The target was glutaredoxin 4 from Buchnera aphidicola subsp. Schizaphis graminum, and the starting binder was a nanobody. All structures and binding outcomes here come from computation, and none has been measured. Residues are numbered sequentially along each chain rather than by an antibody scheme.

Target sequence: MNVIEKIERQIKDNIILIYMKGTPQSPSCGFSAQAVQALSICGEKFAYVDILENLDIRKELPRYANWPTFPQLWIKGELIGGCSIILEMLENGELKKIISNAVLNSK

Starting nanobody: QVQLVESGGGLVQPGGSLRLSCAASGSGVFDYYAGWYRQAPGEQRESVASMFGEVITVYADSVKGRFTISRDNAKNTVALQMNSLKPEDTAVYYCHAIQVEGGELNYYWGQGTQVTVSS

This is the structural model for those sequences.
Amino acid sequence: MNVIEKIERQIKDNIILIYMKGTPQSPSCGFSAQAVQALSICGEKFAYVDILENLDIRKELPRYANWPTFPQLWIKGELIGGCSIILEMLENGELKKIISNAVLNSK
Amino acid sequence: QVQLVESGGGLVQPGGSLRLSCAASGSGVFDYYAGWYRQAPGEQRESVASMFGEVITVYADSVKGRFTISRDNAKNTVALQMNSLKPEDTAVYYCHAIQVEGGELNYYWGQGTQVTVSS
């Protein structure tokens, strides 16, 4: 399976998915740590991919997504954004609504 | 420099409808994020409706089921259809976009259009 097919399957199969440096339990950079903390506040389960353990994805996802940085939050196959957008949307209340709606509609 | 221009605001009776429109002076401005915000006097600006890409829309609880955000890529516009309007919808409505260019985020705001819902 090539890298693009792997990425497409990951975003299709996971309603809420974050690509990050490290893991939710042990983030490897401050941006990934802040993003995961914001996502955790929303109270729903989510999947992750540690791009430090997946160098093919780290190389190709920025081009695929037209988004050069990590972390990247994907919901229902759409790119929501990176750390700054995630924090902004937590503060304005949009993030929790997107996540809650995505989980409810998946039942 | 990109400019966002709102239109369609005005005075309407409770239960009425209005359609707001926002035109952008540049292409691709609404591709990533487009939204409508509102601010009543003495209140903070709040998100009313927004779109991420083509699939995800978000509405404030107070407007869900009454308001619909839509985008017309050919006309480079984003619209807000406002039905069943209530006095508490009275506010200045702002068009907002976040555009991604060369890995940078560019934030744009319109100047606002007044919506007044009153008998």

In the starting model, the nanobody's CDR2 laid F52, I56 and V58 across the target's strand residues I75, E78 and I80 and helical residues M89, K97 and I98. The target's loop residue W67 met Y32 from CDR1 and V100 and L105 from CDR3. Nanobody residues Y33, S47 and S50 hydrogen-bonded to the target's E94, while Y37 bonded to its N92 and Y107 to its E88. Each candidate was made by mutating the best design so far and was compared with it.

The first candidate, V100S/Y107F, had a much lower predicted affinity. Serine offered less nonpolar surface to the target's W67, and phenylalanine lacked the hydroxyl that had bonded to the target's E88. The complex could not be modelled reliably, so neither mutation could be singled out.

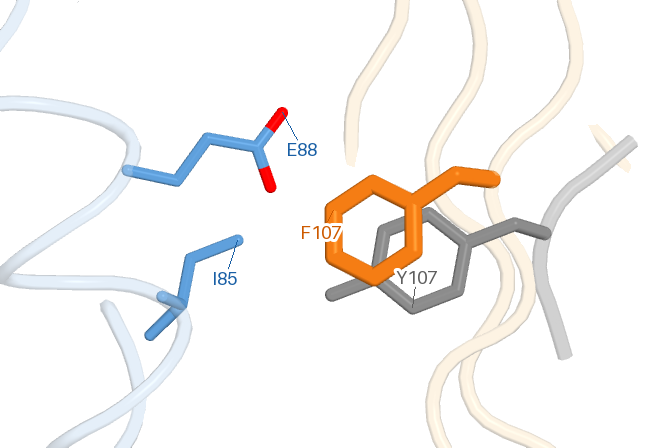
Y107F near the target's I85 and E88, with the old side chain in gray, the new one in orange and target residues in blue. Dashes in these pictures mark polar contacts in a single prediction; the text follows the consensus of the predictions, so the two can differ.

Y33L/V55I/Y107L was predicted to diminish binding sharply. The leucines could not make the tyrosines' hydrogen bonds to the target's E94 and E88, and isoleucine added nonpolar bulk beside its E78. The placement was uncertain, but all of these mutations offered hydrocarbon to acidic residues, a plausible mismatch.

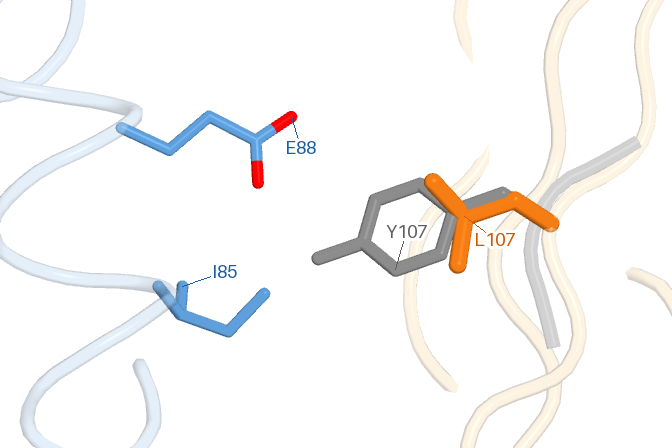
Y107L, overlaid on the earlier pose, with the target's I85 and E88.

Y33F/I56L was predicted to be strongly deleterious. Phenylalanine kept the ring at position 33 but dropped the hydroxyl that reached the target's E94. Leucine moved the branch point of a CDR2 side chain that had nestled against the target's I75, E78 and I98. With no trustworthy model, either small change could have been responsible.

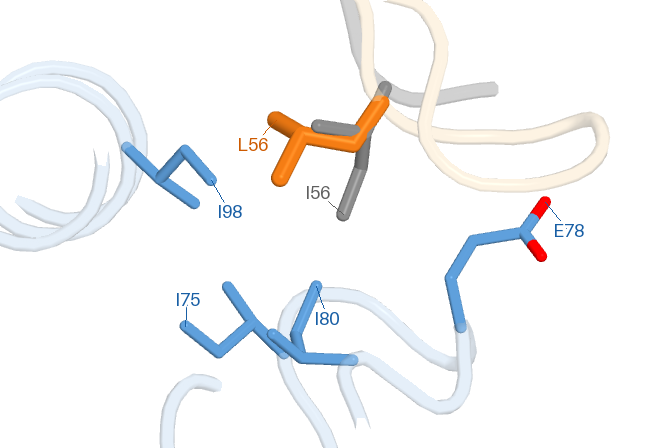
I56L on the earlier pose, among the target's I75, E78, I80 and I98.

With Y32M/Y33M/G103K, predicted affinity was far lower. Y32 had rested against the target's W67 and I80 and bonded to the I80 backbone, while Y33 had bonded to E94. Methionine supplied neither a ring nor a side-chain hydrogen-bond donor. G103, in CDR3, had only grazed the target's P68. Where the new residues would sit remained unclear.

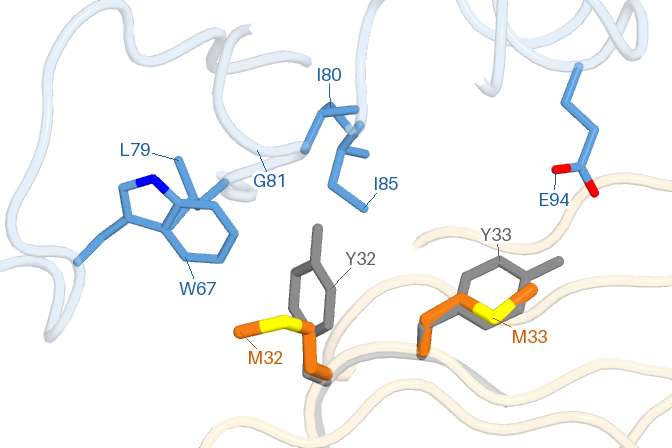
Y32M/Y33M on the earlier pose, with target residues including W67, I80 and E94.

G53S/L105F was predicted to diminish binding greatly, and no dependable complex emerged. L105 had lain against the target's W67 and I85, where a rigid ring may have fitted poorly. G53 had little contact with the target's E78, but glycine permits backbone angles that other residues resist, so replacing it may have strained CDR2.

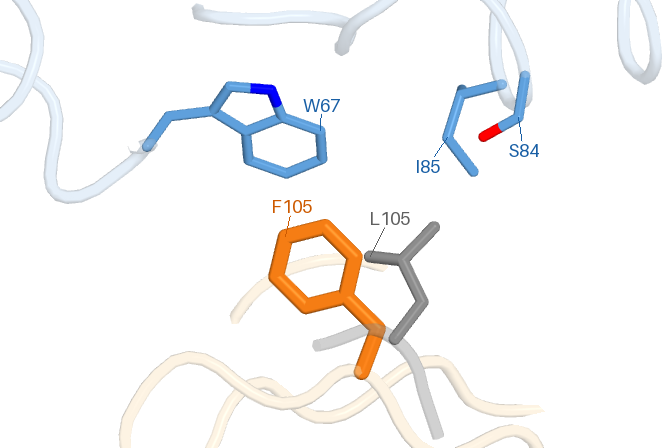
L105F on the earlier pose, beside the target's W67, S84 and I85.

For Y32R/F52E, predicted affinity again fell steeply. Arginine replaced the ring beside the target's W67, and glutamate replaced the one covering its I80, M89 and I98. Burying a charge in that nonpolar patch would be expected to cost a lot, although the unresolved placement and the paired mutation left this an inference.

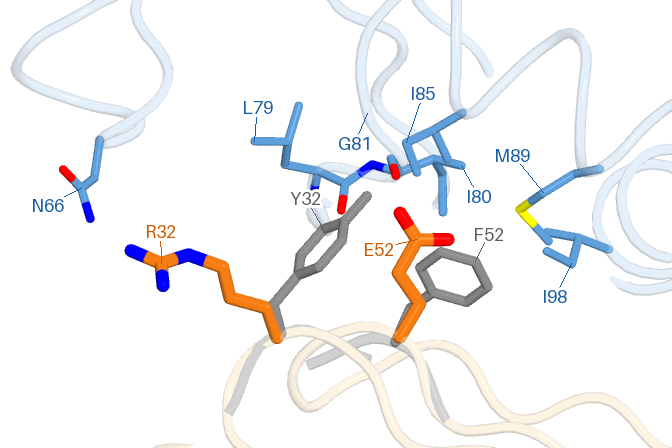
F52E/Y32R on the earlier pose, with target residues including N66, I80, M89 and I98.

G53L/V55M/G103H was predicted to be highly deleterious. V55 had leaned on the target's E78 and bonded to it through its own backbone, while the glycines had only brushed the target's E78 and P68. Larger residues may have crowded or reshaped the loops, but there was no reliable structure to show it.

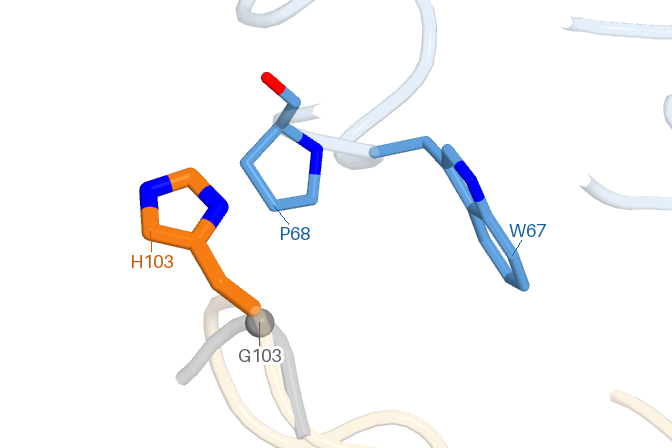
G103H on the earlier pose, near the target's W67 and P68.

G53A/L105R gave a much lower predicted affinity and no convincing arrangement of the complex. Arginine brought a charge to the spot where leucine had met the target's nonpolar W67 and I85. Alanine added only a methyl group, though even that could matter if the loop depended on glycine's flexibility.

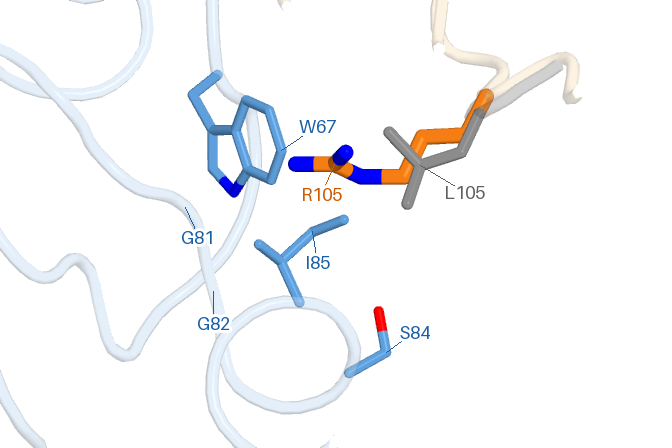
L105R on the earlier pose, with target residues including W67, S84 and I85.

V55N/I56M/V100K was predicted to diminish binding by a wide margin. It removed branched nonpolar side chains from beside the target's E78, its I75 and I98, and its W67, respectively. The polar or more flexible replacements may have fitted less snugly, but their contacts could not be established. The starting nanobody remained the best design so far.

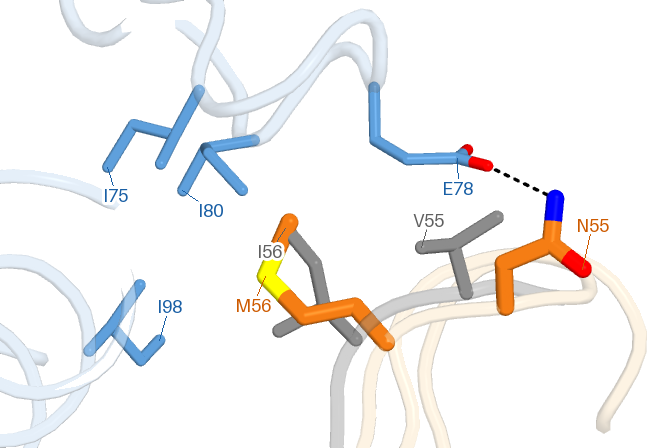
I56M/V55N with the target's I75, E78, I80 and I98.

Y33R/E54R/L105I had a higher predicted affinity and became the best design so far. R33 turned the hydrogen bond with the target's E94 into a salt bridge. In CDR2, R54 removed a negative charge near the target's E78 and bonded to that residue through its own backbone. I105 kept contact with the target's W67 and traded I85 for P68.

Elsewhere, the nanobody's Y32 gained the target's L79 and V100 gained its N66, while the hydrogen bonds from V55 to E78 and from Y107 to E88 disappeared. Those bonds were apparently dispensable in this setting. A better charge match was a likely contributor, though no mutation was tested alone.

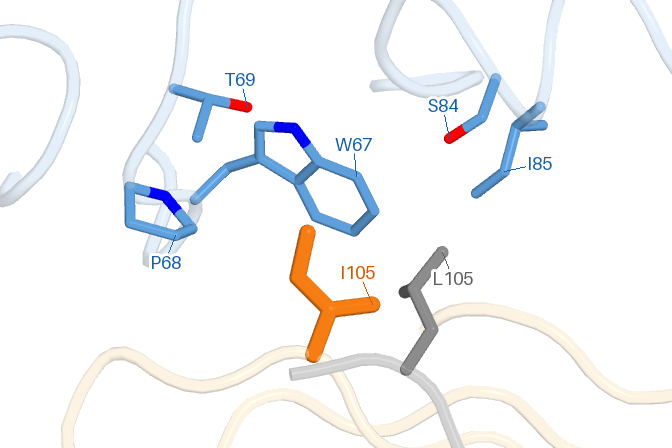
L105I with target residues including W67, P68 and I85.

Made on this new background, G53D/I56F was predicted to be strongly deleterious. Aspartate put a negative charge near the target's E78, and phenylalanine brought a broad ring to where isoleucine had met the target's I75 and I98. Repulsion, crowding and loop strain were all possible, and the model was too uncertain to separate them.

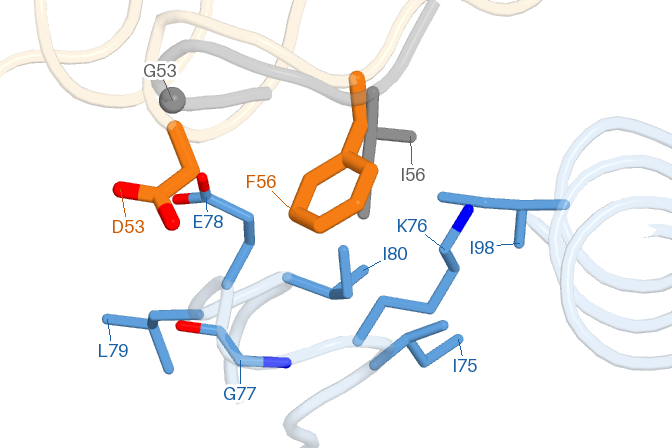
I56F/G53D on the earlier pose, with target residues including I75, E78, I80 and I98.

Y32H/V55R was predicted to boost binding, and both mutations were carried forward. The smaller H32 ring lost the target's I85 but kept W67, L79, I80 and the bond to the I80 backbone. Where valine had simply rested on the target's E78, R55 formed a salt bridge and a backbone hydrogen bond with it, and also bonded to the backbone of the target's K76. In CDR3, the nanobody's I98 gained the target's W67 and V100 gained its P68. The contacts suggested that arginine contributed most, but the pair was not separated.

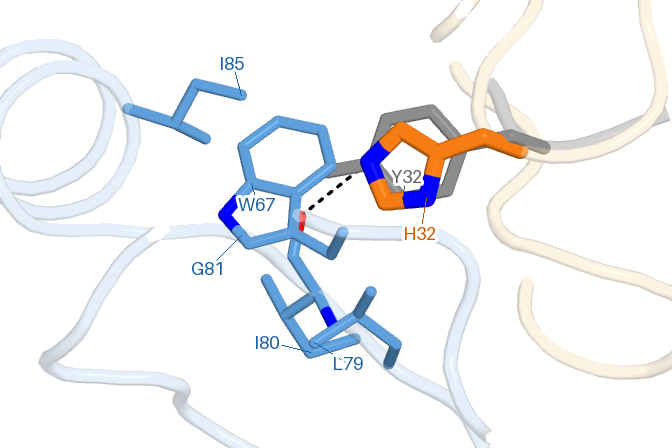
Y32H with target residues including W67, L79, I80 and I85.

Predicted affinity was far lower for G53Q/R54A/Y59Q. Q53 gained contact with the target's E78 and a bond to its L79 backbone, but A54 no longer held on to the target. Position 59, also in CDR2, still only skimmed the target's K97. The nanobody's R55 lost its backbone bond to E78, I56 lost the target's I75, and V100 lost its P68. A new salt bridge from R33 to the target's E88 was apparently not enough to compensate.

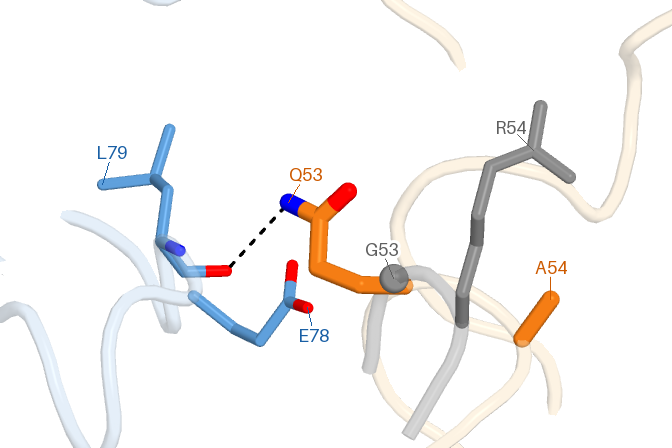
G53Q/R54A beside the target's E78 and L79.

G53L/R54S was likewise predicted to diminish binding heavily. L53 lay against the target's E78, while S54 lacked the backbone bond that R54 had made to it. The nanobody's R55, I56 and V100 lost the same contacts as in the previous candidate, and R33 again reached the target's E88. This repeated pattern suggested that CDR2 had shifted, whether from losing the glycine, the arginine or both.

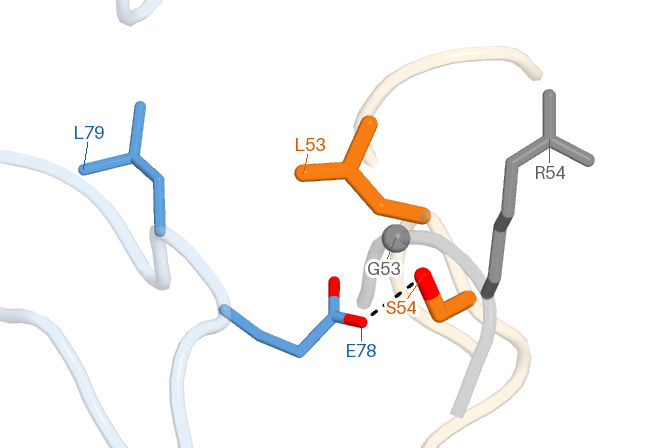
G53L/R54S beside the target's E78 and L79.

I98V/Q99G, in the nanobody's CDR3, was predicted to be beneficial and became the best design so far. V98 kept isoleucine's contacts with the target's W67 and I85, and position 99 had no lasting contact before or after, so the mutated residues' own contacts did not explain the gain. Smaller side chains may have let the loops settle differently. The nanobody's H32 gave up the target's L79 and the I80 backbone bond for a bond to the N66 backbone, R33 added a salt bridge to E88, and Y107 came to rest on I85.

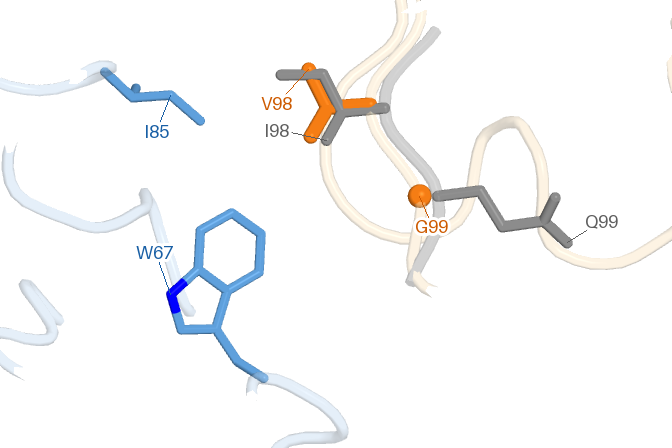
I98V/Q99G with the target's W67 and I85.

H32K/R55K was predicted to be neutral and was not kept. K32 preserved histidine's contacts with the target's N66 and W67, and added contact with L79 and a bond to the A65 backbone. K55 still touched the target's E78 but lost the salt bridge and the bond to the K76 backbone. The nanobody's Y107 gained a bond to the target's S84. Gains and losses may have cancelled, or both swaps may have mattered little.

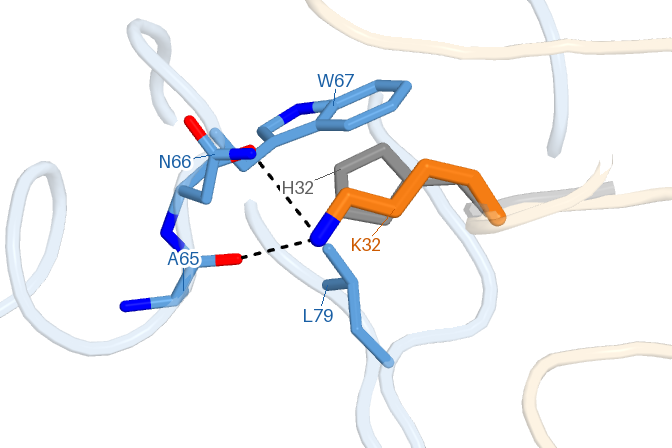
H32K with the target's A65, N66, W67 and L79.

The best design overall carried Y32H/Y33R/E54R/V55R/I98V/Q99G/L105I. Its interface was modelled with confidence, and its predicted affinity was much higher than that of the starting nanobody.

Final nanobody: QVQLVESGGGLVQPGGSLRLSCAASGSGVFDHRAGWYRQAPGEQRESVASMFGRRITVYADSVKGRFTISRDNAKNTVALQMNSLKPEDTAVYYCHAVGVEGGEINYYWGQGTQVTVSS

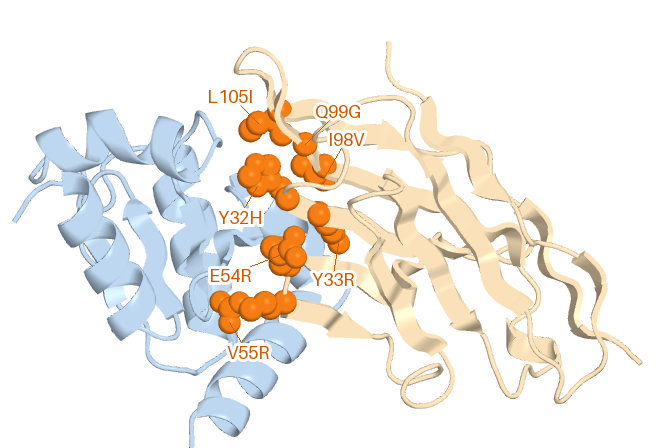
The final complex, with the target in pale blue, the nanobody in pale orange and the side chains that differ from the start as orange spheres.

For this target, the predictions favored positive charge facing its glutamates. The nanobody's R33 paired with the target's E88 and E94, supported by hydrogen bonds from Y37, S47 and S50. R54 and R55 suited the region around the target's E78, although lysine at 55 was tolerated alongside H32K. The target's K97 took the opposite charge, from the framework's D61.

The predictions also favored close nonpolar packing. The nanobody's F52, I56 and V58 covered the patch around the target's I80, M89 and I98. Its V98, V100, I105 and Y107 gathered on the target's W67, P68 and I85, with glycine at 99 and, at 32, histidine or lysine able to bond to the target's loop backbone.

The changes to avoid were replacing the nanobody's G53, G103 or I56, shrinking R54, swapping in nonpolar residues at 33 or 55, putting a charge at 52 or 105, making 100 polar, and exchanging Y107 for phenylalanine or leucine. Each appeared only in candidates with much lower predicted affinity, but always alongside other mutations, so these are cautions rather than isolated effects.